# Interface replacements in an antibody Fv modelled against a DUF4125 protein

The starting design is an antibody Fv that sits across a largely helical, highly charged face of a DUF4125 family protein from Chloroflexota. All structures and binding effects described here are predicted by computation rather than measured.

Target, possibly one domain of the full protein: MVEQKMDKEATLKRIVEIELHMFERVKASQPSLCQERPEAFKTMRTMTHSALSAETLASYLDDLYRAMSEGKNLLTLKYARMEGKLVALKDNPLIEELVKTEQRWMAELAEKYPHVIKGGPGFAPYLSAELETYSDKTLDLYFRDVSNAEKEGRNLAEERYQFLFQKIGYGTLAEAEEKASKSKDGGV

Starting design: VH: EVQLEESGPELVRPGTSVKISCKASGYNFSRYFMGWVKQRPGHGFEWIGDILVHTGDTTNNEKFRGKAILTADTSSSTAYMQLSSLTSEDSAVYFCARGEGKTSSYVYWGQGTSVTVSS VL: DIVLTQAAFSNPVTLGASASISCRSSKSLLNSYGNNRLYWYLQKPGQSPQLLIYQGSNRASGAPDRFSGSGSGTDFTLRISRVEAEDVGVYYCAQSLNGLLTFGGGTKLEIK

Computed backbone of the complex, before any changes:
């Protein structure tokens, strides 16, 4: 059995494959544009998870496997929660703490790169709903990742967006910001 | 009002162990790191390490590996540091301090615990 | 492995004058996020340390406005305008670049 040496990249790919499978089965009154563009979904989910430690990702992968074995679709639950169709999925005080830190990081990032990073009211409800689908073990590990990043002076939101911009060919966040400030092609 | 109350002075023999407590009040104990710092007379400060009290995860200065063990009890809002195999070089004042996530600094400090190792 | 170097004593100052205390780091403390991971603490006689400046130049909420921090990378300065008798103590710089802290040796403020 492979323990600590599971490749973070391989774990991340597996997560995103399972999430895409769940996402394609989310029932809505009309299809979303994201459900019609699976590569965009995979890119955004890869970015979302890119800054987490391998240990946190391994725990989240276990959460996904458990959900599948129980016939649960975590993305359906998340979107139903965001739409106000369900009460809170769990009562874990870490969720509020994590959302506060991630919101601060997003605000700092939007201040530093105002033409490519736009803040908005949708970030906190989205993240809160997502964290409510995580096991308590995964929330503990995520809290550890966030707390260590703060102690090291890192900003995980910046790391996620740098990963995204590099992956889509825009180079660094600073380069993308400079281009956007000249052309007014604001990114988000 | 954030307060960190450390246990009282310790007079101990070489080769023994001592456990210092740091009881926190006035804030959510689980949200923060608790750091530990050594100050010897005529010396400056040496950082021993810290603990993320919710998870029990520690980061230790390599110099103190095997010397200091950091633990926490969230039910009593108390952090602990155990020093082992004591020598005269361990005679010092030991501070606990709350790690501030946003600023990555120590704003709130205990009053210090004096440890004296004598034969 | 980061070493912070401070002189053991400040230049003596009269009450009401300004003082400057320097800290030199063996490595740049400016991280890739543009944050200088340098801190200033004061330990008054018989007291626990008190944070004055965080991240190079930001004044801590309990610190009087006569304290200011400046510098970047490897060279940092704490400036005290209008020195008061209560400012007597030892001033330590500290760094947390990779989440591992080290402290300078401390600089004792001397008043004429």
């Amino acid at each position: 059995m492979v323990e600590q040496k599971m490749d973070k990249e391989a774990t991340l790919k597996r997560i995103v494959e399972i999430e895409l499978h769940m996402f394609e089965r989310v029932k809505a009154s009309q299809p979303s544009l994201c459900q019609e563009r699976p590569e965009a979904f995979k890119t955004m989910r890869t970015m979302t998870h890119s800054a987490l430690s391998a240990e946190t990702l391994a725990s989240y992968l276990d959460d996904l496997y458990r959900a599948m074995s129980e016939g649960k679709n975590l993305l359906t639950l998340k979107y139903a929660r965001m739409e106000g169709k369900l009460v809170a999925l769990k009562d874990n005080p870490l969720i509020e703490e994590l959302v506060k830190t991630e919101q601060r990081w997003m605000a700092e990032l939007a201040e530093k790169y105002p033409h490519v990073i736009k803040g908005g009211p949708g970030f906190a409800p989205y993240l809160s709903a997502e964290l409510e689908t995580y096991s308590d073990k995964t929330l503990d590990l995520y809290f550890r990742d966030v707390s260590n990043a703060e102690k090291e002076g890192r900003n995980l939101a910046e790391e996620r967006y740098q990963f995204l911009f590099q992956k889509i060919g825009y180079g660094t966040l600073a380069e993308a910001e400079e281009k956007a400030s000249k052309s007014k092609d604001g990114g988000v | 009002e954030v307060q960190l109350e450390e246990s009282g002075p310790e007079l101990v023999r070489p080769g023994t162990s001592v456990k210092i407590s740091c009881k926190a009040s006035g804030y959510n104990f689980s949200r923060y790191f608790m750091g530990w710092v050594k100050q010897r007379p005529g010396h400056g400060f040496e950082w021993i390490g810290d603990i993320l009290v919710h998870t029990g995860d520690t980061t230790n200065n390599e110099k103190f590996r095997g010397k200091a063990i950091l633990t926490a009890d969230t039910s009593s809002s108390t952090a602990y540091m155990q020093l082992s195999s004591l020598t005269s070089e361990d005679s010092a004042v030991y501070f606990c301090a709350r790690g501030e996530g946003k600023t990555s600094s120590y704003v709130y400090w205990g009053q210090g615990t004096s440890v004296t190792v004598s034969s | 492995d980061i070493v912070l170097t401070q002189a053991a004593f400040s230049n003596p100052v009269t009450l009401g004058a300004s003082a400057s205390i320097s800290c030199r780091s063996s490595k740049s403390l400016l991280n890739s996020y543009g944050n200088n991971r340098l801190y200033w603490y004061l330990q008054k006689p018989g007291q626990s340390p008190q944070l004055l400046i965080y991240q190079g130049s930001n004044r801590a909420s309990g610190a009087p406005d006569r304290f200011s921090g400046s510098g970047s990378g490897t060279d940092f300065t704490l400036r005290i305008s209008r020195v008061e008798a209560e400012d007597v103590g030892v001033y330590y710089c500290a760094q947390s670049l990779n989440g591992l802290l080290t402290f300078g040796g401390g600089t004792k403020l001397e008043i004429k």

Numbering is sequential along each chain and follows no antibody scheme. Binder residues are marked VH or VL, and unmarked residues belong to the target.

VH Phe33 packs against Ser147 and Lys151, while VH Asp50 forms a salt bridge with that lysine and VH Thr59 hydrogen-bonds to it. Nearby, VH Leu52, VH His54 and VH Asp57 cover the surface around Phe143 and Arg144. CDR-H3 reaches Arg104 and Glu150, and CDR-L1 lies along the loop from Gly153 to Asn155. Each variant is made from, and compared with, the best design so far, termed the reference.

## 1. VH D50R + VH K102G + VL G99T

Set against the reference, this variant is predicted to bind far worse. No reliable pose emerges, so explanations rest on the former contacts. Arginine at VH 50 puts a positive charge where aspartate paired with Lys151, a plausible source of repulsion. Glycine also removes the side chain of VH Lys102 that rested on Arg104.

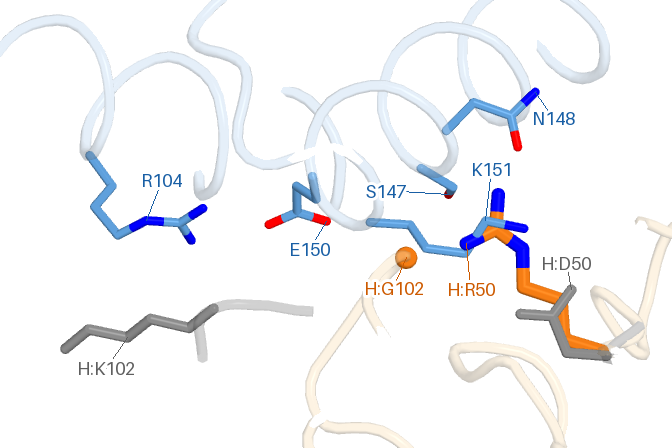
VH D50R and VH K102G superposed on the reference pose near Arg104 and Lys151, with old side chains gray, new ones orange and target residues blue. In every panel, a dashed line is a polar contact in that particular model; the text goes by what most predictions agree on, which may be fewer bonds.

## 2. VH D57S + VH T59H + VL Y33R

With these replacements in place, predicted binding falls steeply, and the model cannot place the Fv with confidence. Serine cannot reproduce the salt bridge from VH Asp57 to Arg144, and histidine alters a hydrogen-bond partner of Lys151. VL Tyr33 packs on Arg154, Asn155 and Glu158 and hydrogen-bonds to Glu159, a combination that flexible arginine may struggle to match.

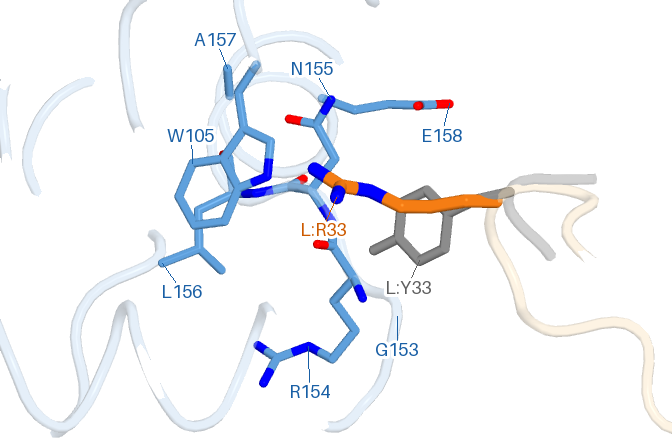
VL Y33R superposed on the reference pose beside Arg154, Asn155 and Glu158.

## 3. VH D57S + VH G101W + VH S104L

In the computational screen, this combination is predicted to weaken binding greatly, leaving the pose undefined. Besides giving up the Arg144 salt bridge, it brings bulky hydrophobic groups to the charged Glu150, which VH Gly101 only grazes and whose backbone hydrogen-bonds to VH Ser104. Crowding is possible but unproven.

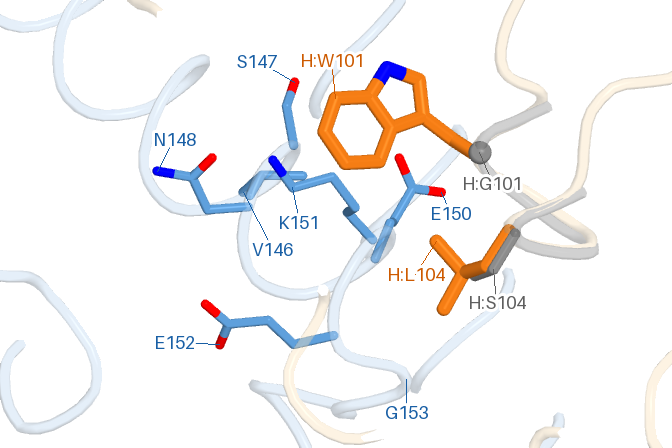
VH G101W and VH S104L superposed on the reference pose near Glu150 and Lys151.

## 4. VH F33D + VL R37L + VL L97K

The binder with these replacements is expected to bind far less avidly than the reference, and it finds no dependable orientation. Aspartate removes the ring covering Ser147 and Lys151, while leucine cannot make the hydrogen bond from VL Arg37 to the Lys151 backbone. Any attraction between VL Lys97 and Glu152 apparently fails to compensate.

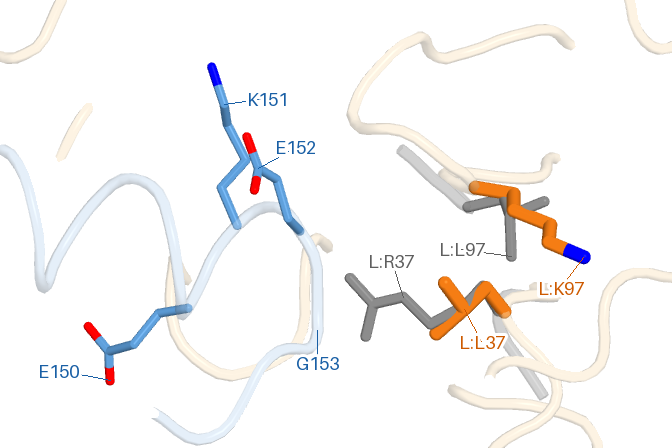
VL R37L and VL L97K superposed on the reference pose near Lys151 and Glu152.

## 5. VH S30K + VH D57E + VH K102R

Compared with the reference, this variant is essentially indistinguishable in predicted binding. VH Glu57 preserves the charge, packing and salt bridge at Arg144, and VH Lys30 brushes Phe143 as lightly as serine does. VH Arg102 still packs on Arg104, although like charges now lie close. VH Asp50 loses its packing on Lys151 but keeps the salt bridge. The reference is retained.

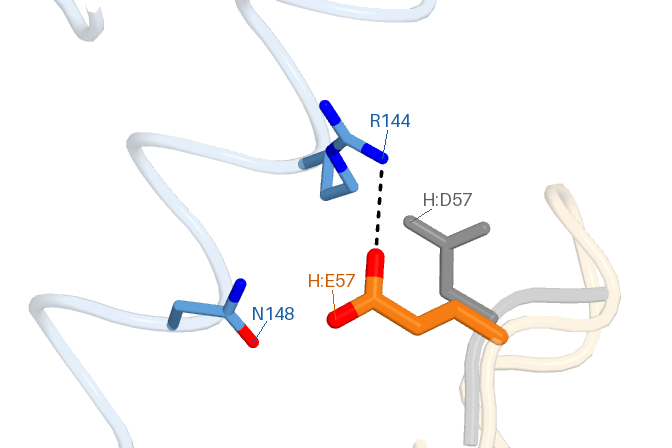
VH D57E beside Arg144 and Asn148.

## 6. VH D50Q + VL L97Y + VL G99L

Once these replacements are made, modelled binding drops sharply and no credible complex forms. Glutamine is polar but neutral, so VH 50 can no longer balance the charge of Lys151. VL Leu97 and VL Gly99 make only glancing contact around Glu152, where larger side chains might lack room.

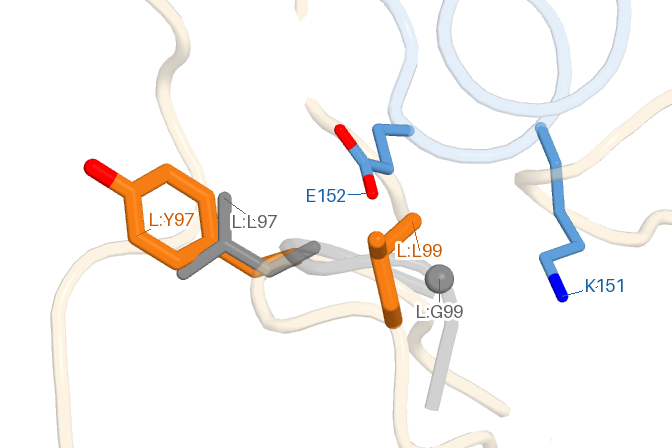
VL G99L and VL L97Y superposed on the reference pose near Lys151 and Glu152.

## 7. VH R31E + VL Y33R + VL L97V

The screen predicts that this combination weakens binding severely, with the pose unresolved. VH Arg31 packs on Glu97, so glutamate would bring like charges together. The ring of VL Tyr33 is again removed from the target loop, whereas VL L97V shortens a side chain that scarcely reaches Glu152.

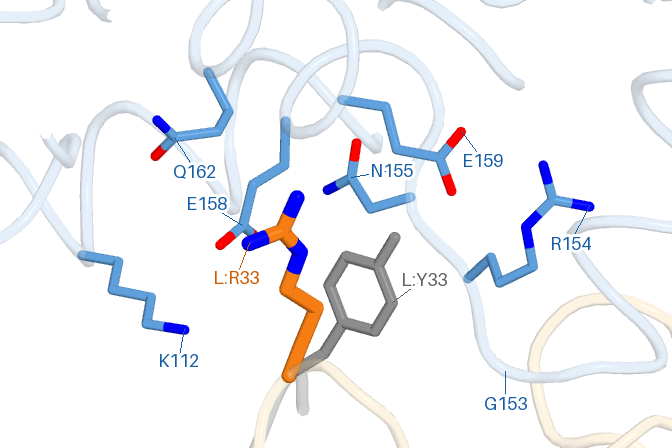
VL Y33R superposed on the reference pose near Arg154, Glu158 and Glu159.

## 8. VH D57N + VH S104R + VL Y33R

This binder is expected to hold the target much less avidly than the reference, and its placement is uncertain. Asparagine removes the charge facing Arg144, and a long arginine supplants the serine at the Glu150 backbone. VL Y33R recurs in a third heavy predicted loss, which implicates it without isolating it.

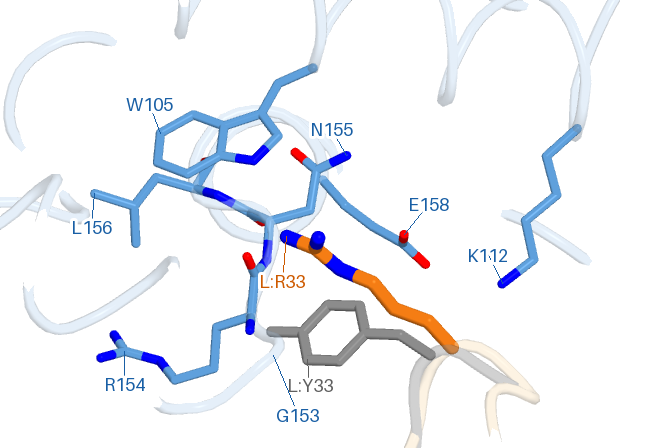
VL Y33R superposed on the reference pose near Lys112, Arg154 and Glu158.

## 9. VH D57Q + VL Y33H + VL N98M

Against the reference, the computed binding of this variant is markedly inferior. VH Gln57 stays on Arg144 but trades the salt bridge for a hydrogen bond to Asn148, and VH Asp50 stops packing on Lys151. VL His33 keeps the loop packing and loses the Glu159 hydrogen bond, gaining others to the Asn155 backbone and, through its own backbone, to Lys112. VL Met98 remains peripheral. These exchanges do not readily explain so large a decline.

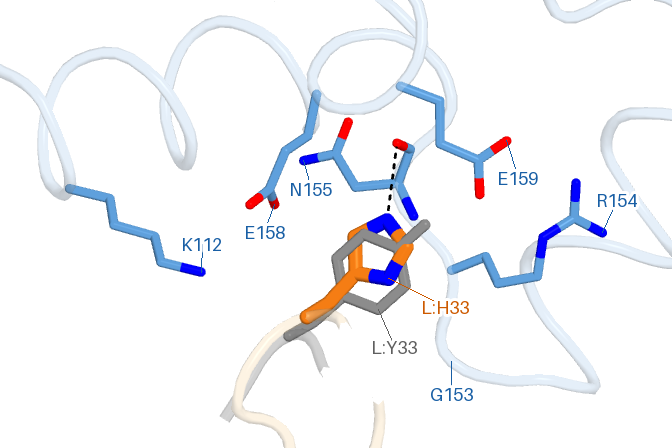
VL Y33H among Lys112, Arg154, Asn155, Glu158 and Glu159.

## 10. VH R31F + VH F33V + VL G99R

With this set in place, predicted binding falls a long way, and no trustworthy pose results. Phenylalanine replaces the arginine lying against Glu97. Valine probably covers Ser147 and Lys151 less well than the ring of VH Phe33, and VL Arg99 adds bulk and positive charge near Lys151. Their separate effects cannot be distinguished.

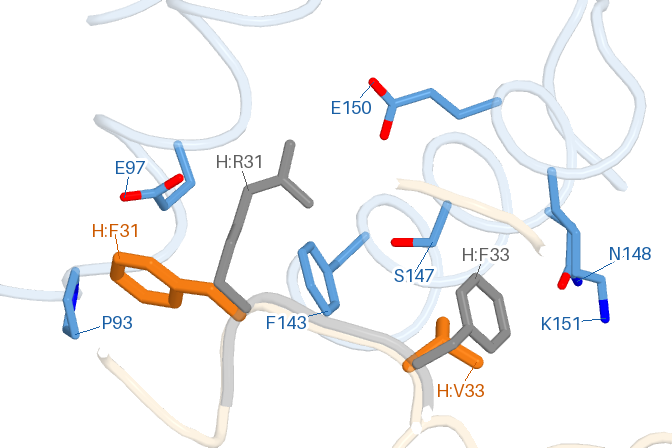
VH R31F and VH F33V superposed on the reference pose near Glu97, Phe143, Ser147 and Lys151.

## 11. VH R31H + VH D50Y + VL R37T

Computation indicates that these replacements weaken binding drastically, without a settled pose. Histidine changes the contact with Glu97, but the likelier cost lies at Lys151. Tyrosine cannot form its salt bridge, and threonine is probably too short to reach its backbone as VL Arg37 does.

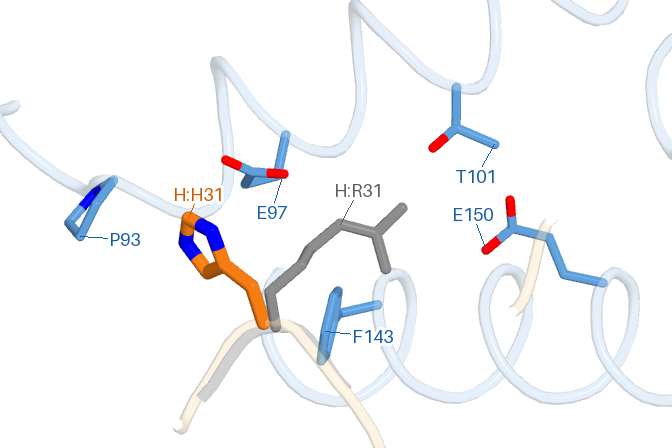
VH R31H superposed on the reference pose near Pro93, Glu97 and Phe143.

## 12. VH H54R + VH T55N + VH G99L

The binder carrying these replacements is predicted to bind more avidly than the reference. VH Arg54 keeps the packing on Leu94 and Phe143 and turns the histidine's hydrogen bond to Asp140 into a salt bridge. VH Leu99 packs on Lys151, where glycine has no steady contact, while VH Asn55 only skims Arg144. VL Tyr33 also gains packing on Glu159.

VH Asp50 loses its packing on Lys151, and VH Asp57 loses both packing and salt bridge at Arg144, so that bridge appears dispensable here. The new ion pair and the leucine contact are both plausible sources of the gain. This variant becomes the reference.

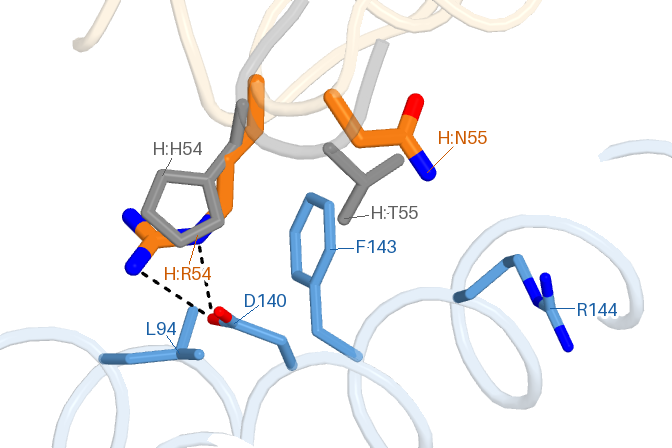
VH H54R and VH T55N near Leu94, Asp140, Phe143 and Arg144.

## 13. VH F33Y + VH D50L + VH D57N

Set against the new reference, this variant has greatly inferior predicted binding and no well-defined pose. VH Asp57 now hardly contacts Arg144, so its replacement seems the least important. Leucine at VH 50 abolishes the Lys151 salt bridge, and the added hydroxyl at VH 33 may disturb neighbouring packing.

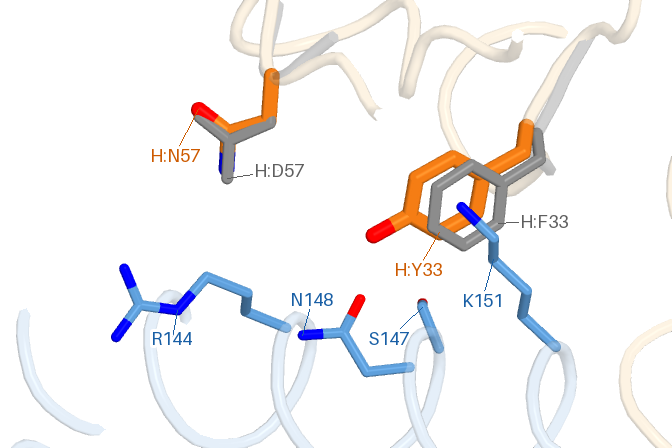
VH F33Y and VH D57N superposed on the reference pose near Arg144, Ser147 and Lys151.

## 14. VH R31K + VH D57W + VL R37K

With these changes, computed binding falls heavily and the orientation becomes unreliable. In the current reference, VH Arg31 hydrogen-bonds to Thr101, packs on Phe143 and pairs with Glu150, while VL Arg37 still binds the Lys151 backbone. Lysine conserves charge but not arginine's reach or hydrogen-bonding geometry. Tryptophan may also crowd Arg144.

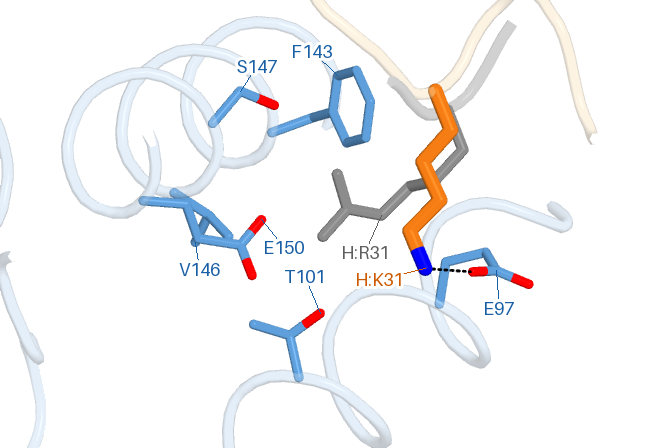
VH R31K near Glu97, Thr101, Phe143 and Glu150.

## 15. VH R31F + VH G101H + VH S104T

In the screen, this combination is predicted to strengthen binding. VH Phe31 gives up the arginine's polar contacts and packs on Pro93, Leu94, Glu97 and Phe143, a mostly hydrophobic patch suited to a ring. VH His101 packs on Glu150 and hydrogen-bonds to both it and Glu97, perhaps compensating. VH Thr104 packs on Glu150 in place of serine's backbone hydrogen bond. VH Asp50 regains its packing on Lys151, and VL Asn31 and VL Arg37 engage Gly153.

VH R31F also occurs in variant 10, so its value seems to depend on the accompanying residues. All three replacements are carried forward.

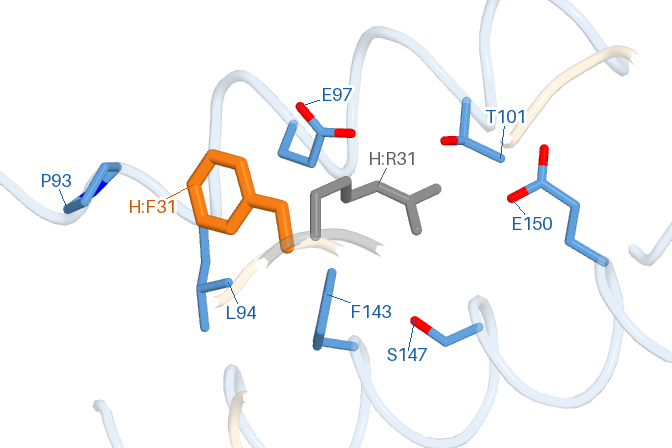
VH R31F near Pro93, Leu94, Glu97 and Phe143.

## The resulting design and the target's preferences

The best design is variant 15, which carries VH R31F + H54R + T55N + G99L + G101H + S104T and an unchanged VL. Its modelled interface is confident, and its predicted binding is far better than that of the starting design.

Final design: VH: EVQLEESGPELVRPGTSVKISCKASGYNFSFYFMGWVKQRPGHGFEWIGDILVRNGDTTNNEKFRGKAILTADTSSSTAYMQLSSLTSEDSAVYFCARLEHKTTSYVYWGQGTSVTVSS VL: DIVLTQAAFSNPVTLGASASISCRSSKSLLNSYGNNRLYWYLQKPGQSPQLLIYQGSNRASGAPDRFSGSGSGTDFTLRISRVEAEDVGVYYCAQSLNGLLTFGGGTKLEIK

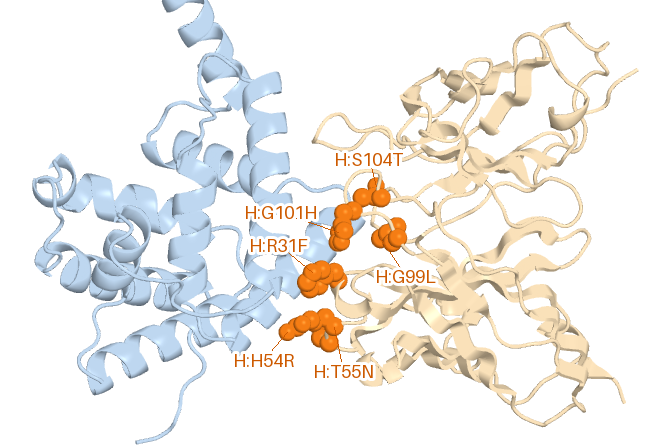
The final complex, with the target pale blue, the binder pale orange and side chains that differ from the start as orange spheres.

The predictions favor enclosing Lys151 with an acid at VH 50, hydrophobic side chains at VH 33 (phenylalanine) and VH 99 (leucine), and arginine at VL 37 to bind its backbone. The patch around Leu94 and Phe143 suits a ring at VH 31 and an arginine at VH 54 that also reaches Asp140, with VH Leu52 packing alongside on Arg144 and Ser147. Glu97 and Glu150 suit a hydrogen-bonding histidine at VH 101, flanked by a compact threonine at VH 104. The target loop is best served by VL Asn31 and VL Tyr33.

The predictions argue against removing the charge of VH Asp50, replacing VH Phe33, VL Tyr33 or VL Arg37, or altering VL 97 to 99, since every variant that does so fares far worse. Conservative changes at VH 57 and VH 102 appear tolerated. No replacement is tested alone, so each of these preferences is inferred from combinations.